# Editing a minibinder against a Butyricicoccus DUF2577 protein

A tryptophan, the only one in the target sequence, sits on a strand at the binding site of this DUF2577 domain-containing protein from Butyricicoccus. The starting design was a 94-residue minibinder. All structures and binding effects here were computed, and none was measured.

Target: MDNTYSGLAAAMNPRADPTDGFAIGFVTALAPLTVQMGDQTYYGDEITVARQLIERTEEVTPVSWQTSPQTCTASHAHDIPQNRVQLIIHSPLRTGQRVLILPKADQQSIYLVDILP

Starting binder: GNRLVAAARLNQPVEIQFFDAGERITVIIDGDNVTFTPPLPAGVEITVEVEVEEEEDEAAAANRRVTVTIRIRRNGETREIVVTIRMGQAAEFV

This is the structural model for those sequences.
């Protein structure tokens, strides 16, 4: 399967000839995620969102000189503070954005590929 | 006060939650802005540094790494928290 930059470049330039099935949509709502492409509207599970555009949560143990995990009552000479960090990487999607979409073969759903300027 | 010391900007908002002195601190990095809750006591300073790894090829661009360093100065002691975040991935579907 060919997924070359030539097809993506055409889709990223909305004035280019329509050759690859990519299209431009607009985000009109977020709960549920809603995208409008011309007269068509897609929402919820009709949209498959690229992984980099969805929120994710990660938990990591970073390096630190001194940590104070959950020790608001007492400290002991043998306690070693545990530094735990939660990361929430929020979705960059916002209402009003132009987005690159690729309609799926069933013509009732789309891929949301990226956010456009 | 809060301070962003960065050569690079994140392309999406990031929250970092950790404990310091028995309190849960949330640092929110959004573009040029760094905010945190709850308000810090007098004499506590937080500095945030964001460093983005430059990508040289298509595979590296799909897995861009961002390093965030948070420095907390309290009572003359400095704590450093360093986290690495993978961002800027190319379109990937499951």
């Amino acid at each position: 399967m060919d997924n070359t930059y030539s097809g993506l470049a055409a889709a990223m330039n909305p004035r280019a000839d329509p050759t690859d099935g990519f299209a431009i949509g607009f985000v009109t709502a977020l709960a549920p995620l809603t995208v409008q492409m011309g007269d068509q509207t897609y929402y919820g599970d009709e949209i498959t969102v690229a992984r980099q555009l969805i929120e994710r949560t990660e938990e990591v143990t970073p390096v630190s000189w001194q940590t104070s995990p959950q020790t608001c009552t007492a400290s002991h000479a043998h306690d070693i503070p545990q530094n735990r960090v939660q990361l929430i990487i929020h979705s960059p999607l916002r209402t009003g954005q132009r987005v690159l979409i690729l309609p799926k073969a069933d013509q009732q759903s789309i891929y949301l590929v990226d956010i456009l300027p | 006060g809060n301070r962003l010391v960065a050569a690079a900007r994140l392309n999406q908002p990031v929250e970092i939650q950790f404990f310091d002195a028995g309190e849960r601190i949330t640092v929110i990095i959004d573009g040029d802005n760094v905010t945190f809750t709850p308000p810090l006591p007098a004499g506590v300073e937080i500095t945030v540094e964001v460093e983005v790894e430059e990508e040289e090829d298509e595979a590296a661009a799909a897995n861009r790494r961002v390093t965030v360093t948070i420095r907390i100065r309290r009572n003359g002691e400095t704590r450093e928290i360093v986290v690495t975040i993978r961002m800027g991935q190319a379109a990937e579907f499951v």

Each round made replacements in the incumbent, the best binder so far, and was compared with it.

## Round 1: D20S and M87K

Binder Asp20 had no stable target contact, and Met87 only grazed target Arg56. The calculation disfavored the pair. Ser20 and Lys87 added nothing, and some packing elsewhere was lost. Placing lysine beside arginine may have introduced charge repulsion.

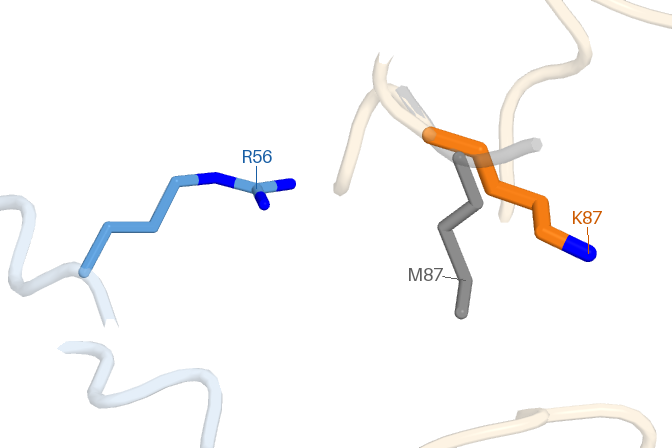
M87K beside target Arg56, with the old side chain gray, the new one orange and the target blue. Throughout, dashed lines are the polar contacts of just the one model drawn; some don't hold up in repeat predictions, and the text doesn't count them.

## Round 2: D30E and I81L

Binder Asp30 brushed target Arg94, while Ile81 packed against target Pro62. Predicted binding was essentially unchanged, so the incumbent stayed. Glu30 formed a salt bridge with Arg94 and Leu81 also reached target Trp65 and Val85, but extra contacts did not amount to an advantage.

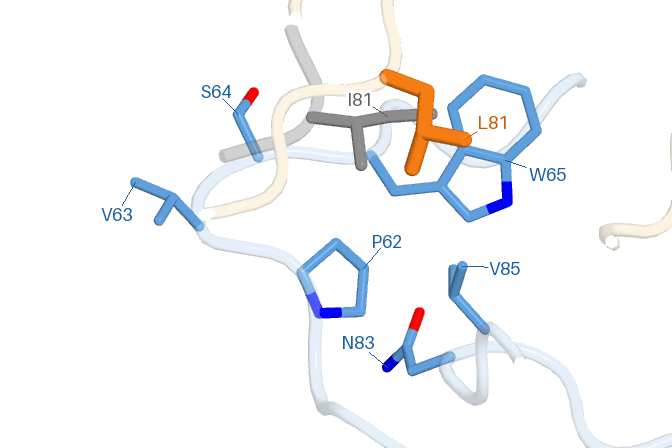
I81L among target Pro62, Trp65 and Val85.

## Round 3: N33V and E80Q

Binder Asn33 made no lasting contact, and Glu80 skimmed target Ser64 and Trp65. The calculation had no real preference. Val33 remained uninvolved, while Gln80 lay against Trp65 and shared a backbone hydrogen bond with it, which needs no particular side chain.

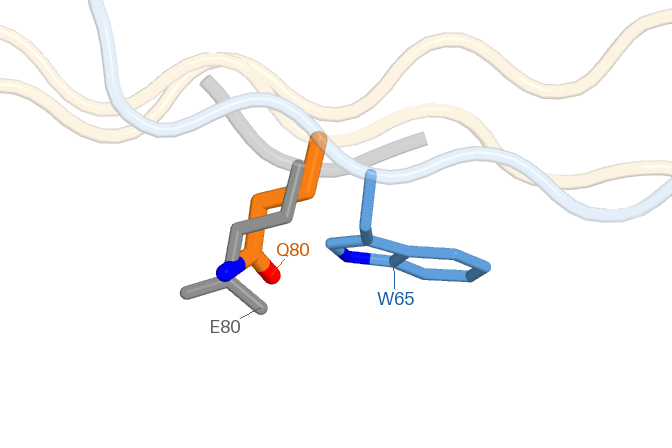
E80Q next to target Trp65.

## Round 4: A91H

Binder Ala91 lightly touched target Ala50, Gln52 and Val113. The replacement left predicted binding about level. His91 packed against target Leu8 and Val113 and hydrogen-bonded to Asp114, but binder Glu92 and Phe93 lost some packing, perhaps cancelling the gain.

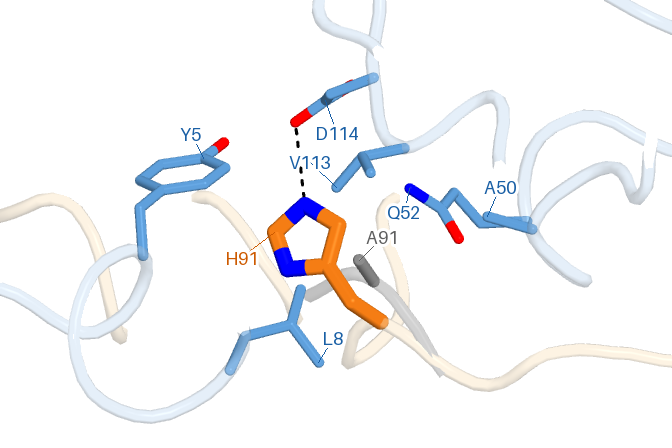
A91H near target Leu8, Val113 and Asp114.

## Round 5: E80Q

Binder Glu80, at the fringe of target Ser64 and Trp65, was now replaced alone. The variant was neither favored nor disfavored. This time Gln80 merely grazed those residues, suggesting that the charge mattered little.

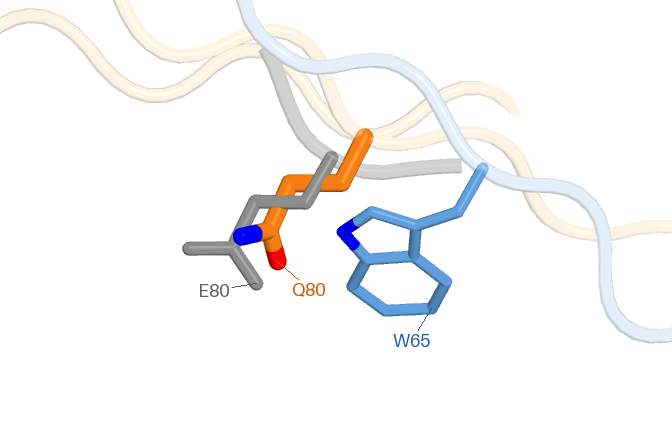
E80Q beside target Trp65.

## Round 6: F19Q

Binder Phe19 had no persistent target contact. With glutamine there, the prediction hardly moved. Gln19 only brushed target Trp65, consistent with a peripheral position.

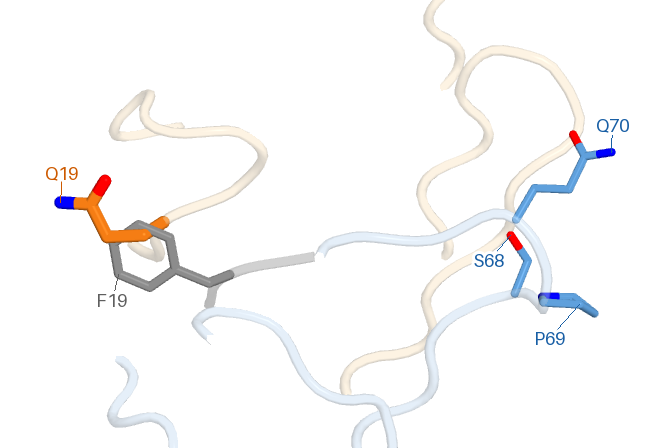
F19Q with target Ser68, Pro69 and Gln70.

## Round 7: Q12N and T78I

Binder Gln12 packed against target Ile89 and Pro92 and hydrogen-bonded to the His90 backbone; Thr78 made no steady contact. This variant was predicted to bind more tightly and became the incumbent. The shorter Asn12 kept those contacts and added a hydrogen bond to the backbone of target Gln52. Ile78, a residue that suits strands, formed a backbone hydrogen bond with target Thr67. Either could have helped.

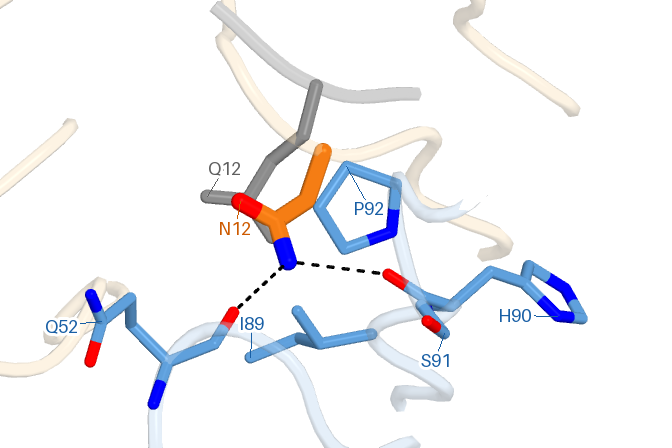
Q12N among target Gln52, Ile89, His90 and Pro92.

## Round 8: E77F, I85L and F93Y

Binder Glu77 hydrogen-bonded to target Gln66, and Ile85 packed against target Leu87 and Ile89. Binder Phe93 rested on target Thr48, Val49, Ala50, Tyr111 and Val113. Weaker binding was predicted. Phe77 traded the hydrogen bond for packing on target Ser68, Leu85 lost Ile89, and Tyr93 left the patch for target Arg51. That largely nonpolar patch may accommodate a hydroxyl poorly, though any of the replacements could have contributed.

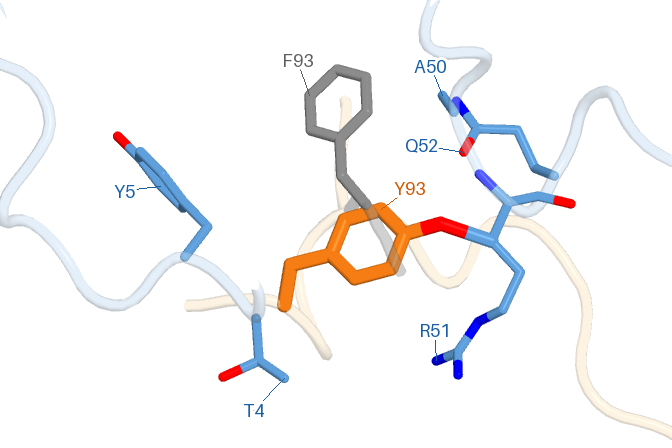
F93Y near target Ala50, Arg51 and Gln52, with the old binder overlaid on the new pose.

## Round 9: P13I, Q17A and I78R

Binder Pro13, Gln17 and Ile78 made backbone hydrogen bonds with target His90, Gln86 and Thr67, respectively, and Pro13 also packed against His90. The calculation strongly disfavored the combination. No reliable binding arrangement emerged. Losing the rigid proline may have loosened the loop leading into a binder strand that paired with the target.

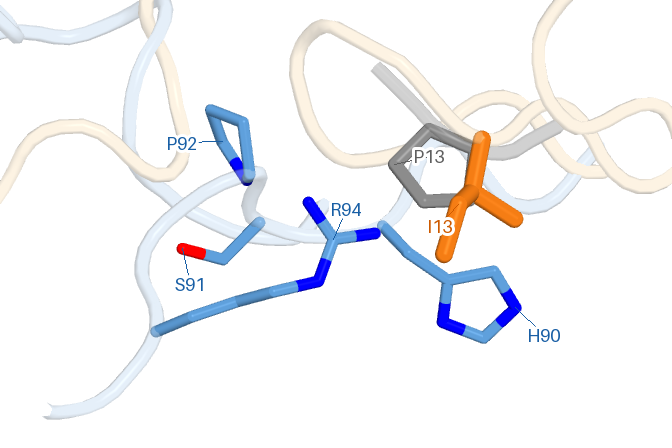
P13I near target His90 and Pro92, with the variant overlaid on the earlier pose.

## Round 10: E80R and F93D

In the incumbent, binder Glu80 packed against target Trp65 and shared a backbone hydrogen bond with it; Phe93 covered the patch around target Val49 and Tyr111. The variant was predicted to bind more weakly. Arg80 barely reached the target, Asp93 lost steady contact, and binder Glu92 lost its hold on target Arg51. A small charged group was probably a poor substitute for the ring, although its effect was not isolated.

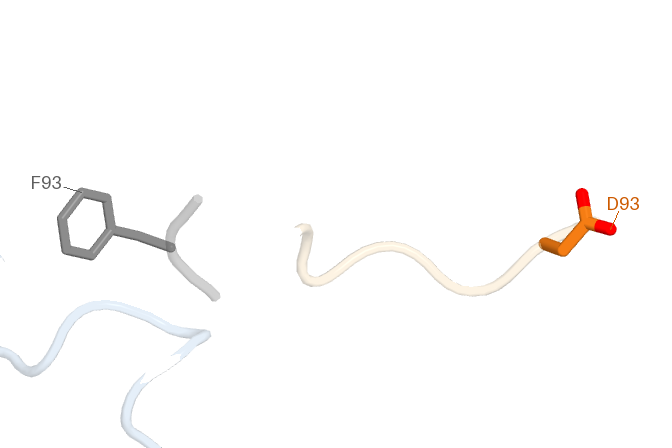
F93D, with the old binder overlaid on the new pose and no target residue near enough to draw.

## Round 11: I81M

Binder Ile81 packed against target Pro62. Methionine made no appreciable difference to predicted binding and was not kept. Like leucine earlier, it also reached target Trp65 and Val85, suggesting that this spot accepted several hydrophobic shapes.

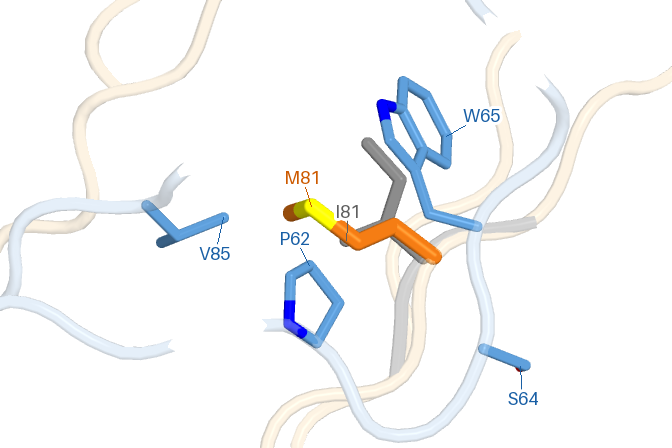
I81M among target Pro62, Trp65 and Val85, with the old binder overlaid on the new pose.

## Round 12: P13V, Q17E and M87K

Binder Pro13 and Gln17 made backbone bonds with target His90 and Gln86, while Met87 grazed target Arg56 and Ile89. Predicted binding fell sharply. The complex could not be modelled with confidence. As in round 9, Pro13 and Gln17 changed together, so their roles could not be separated.

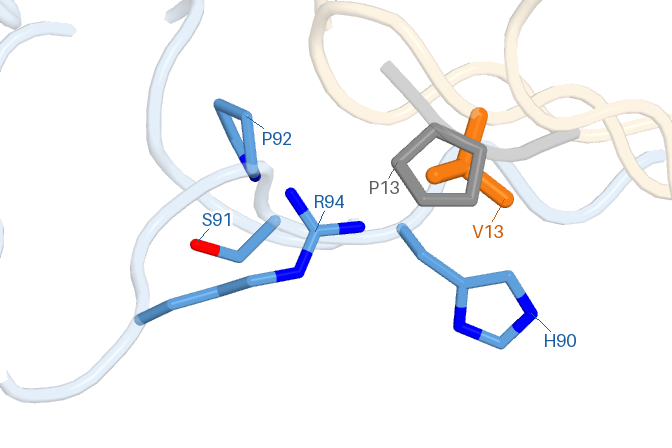
P13V near target His90 and Pro92, with the variant overlaid on the earlier pose.

## Round 13: E15R and E77M

Binder Glu15 packed against target Ile88, paired with its backbone and hydrogen-bonded to target His90. Binder Glu77 hydrogen-bonded to target Gln66. These replacements were heavily disfavored by the calculation. No dependable pose remained, possibly because arginine could not accept a hydrogen bond from the histidine as a carboxylate can.

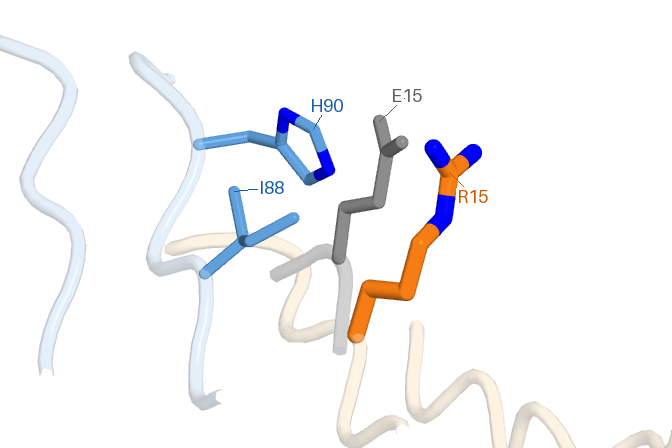
E15R beside target Ile88 and His90.

## Round 14: E15M

Binder Glu15, the partner of target Ile88 and His90, was next replaced by itself. Much weaker binding was predicted. Again no confident arrangement appeared. Methionine could in principle supply both packing and backbone pairing, so the carboxylate was probably what both position 15 variants lacked.

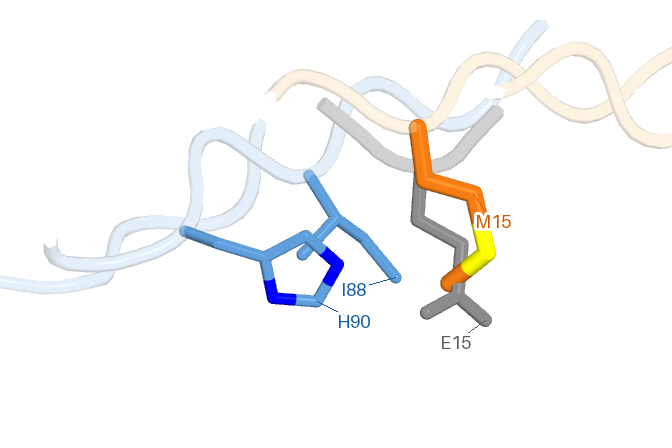
E15M beside target Ile88 and His90.

## Round 15: G76F and I85R

Binder Gly76 just touched target Pro69, and Ile85 lay against target Leu87 and Ile89. The calculation disfavored this pair by a wide margin. Phe76 made only glancing contacts. Arg85 kept Leu87, reached target Val60 and formed a salt bridge with Glu58, but lost Ile89, as leucine had. Binder Arg86 also lost its backbone bond to target Arg56. The salt bridge may not have repaid the cost of putting a charge on a hydrophobic surface.

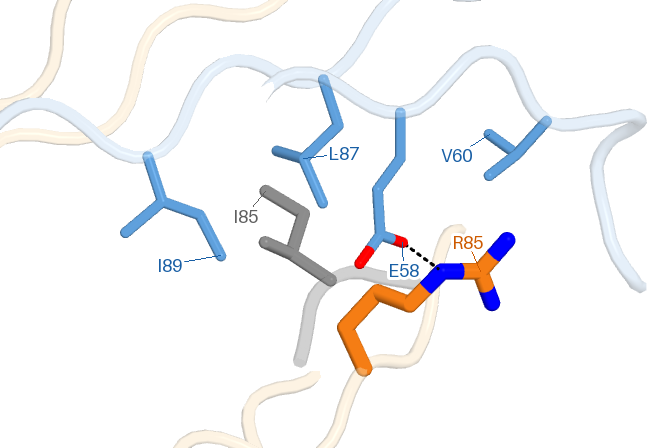
I85R among target Glu58, Val60, Leu87 and Ile89.

## Round 16: G88N

Binder Gly88 lay in faint contact with target Gln52 and Arg56. Asparagine was favored by the calculation, giving a new incumbent. Asn88 only brushed target Arg51 and Gln52, so its own contacts did not explain the gain. Binder Val14 now packed against target Ile89, hinting at an indirect effect.

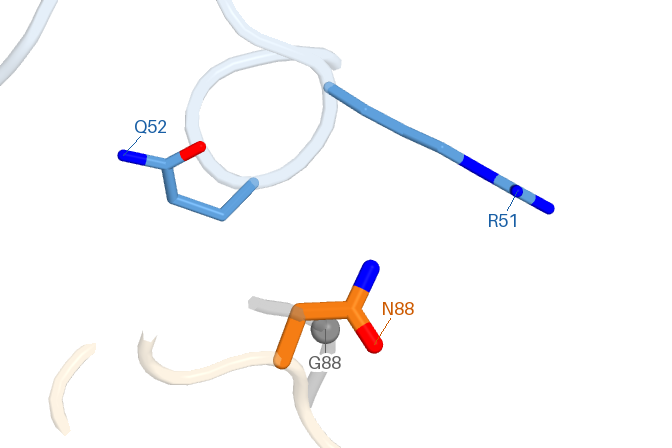
G88N near target Arg51 and Gln52.

## Round 17: N11R, I81M and T84L

Binder Asn11 grazed target Pro92, Ile81 packed against target Pro62, and Thr84 had no stable contact. Tighter binding was predicted, and all three replacements were kept. Arg11 packed against Pro92 and formed a salt bridge with target Asp114. Met81 again added target Trp65 and Val85, while Leu84 skimmed target Val63. Binder Phe18 gained packing on Val85, and Asn12 lost its bond to target Gln52. Since I81M alone had been neutral, the salt bridge was a plausible but unproven contributor.

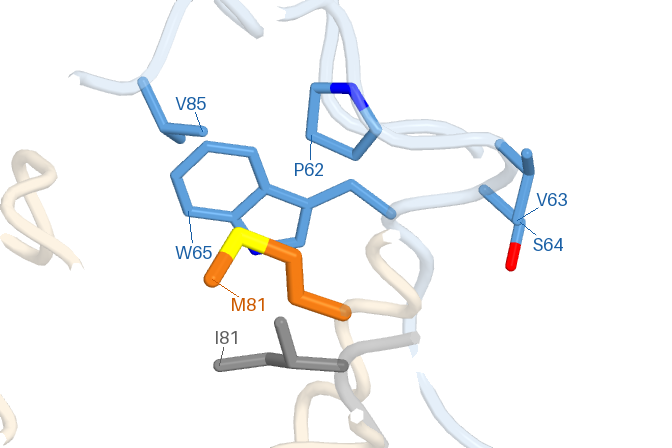
I81M among target Pro62, Trp65 and Val85.

## The resulting design

The best design overall carried N11R, Q12N, T78I, I81M, T84L and G88N. It had a confidently modelled interface and was predicted to bind far more tightly than the start.

Final binder: GNRLVAAARLRNPVEIQFFDAGERITVIIDGDNVTFTPPLPAGVEITVEVEVEEEEDEAAAANRRVTVTIRIRRNGEIREMVVLIRMNQAAEFV

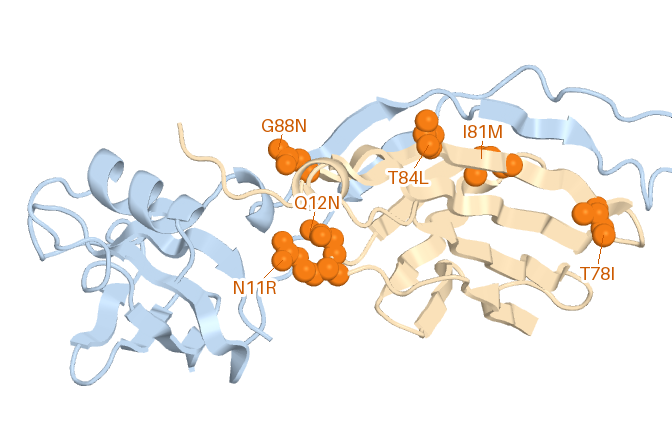
The final complex, with the target pale blue, the binder pale orange and the changed side chains as orange spheres.

## What this target wants

The predictions favor a binder that pairs its backbone with two target stretches, Gln86 to His90 and Val63 to Ser68. The clearest side-chain preference was glutamate at binder position 15, facing target His90. Binder Pro13 and Gln17 also appear worth preserving, though they were only tested together.

The modelled hydrophobic contacts favor binder Phe93 on the patch around target Val49 and Tyr111, and binder Ile85 against target Leu87. Binder position 81, beside target Pro62 and Trp65, tolerated isoleucine, leucine or methionine. Asn88 was favored on its own, whereas Asn12 with Ile78, and Arg11 near target Asp114 with Met81 and Leu84, were favored as groups.

The calculations argue against removing the Glu15 carboxylate and, less directly, against charges at binder positions 85 and 93, tyrosine at 93 or lysine at 87. An added salt bridge or extra packing was no guarantee of tighter predicted binding.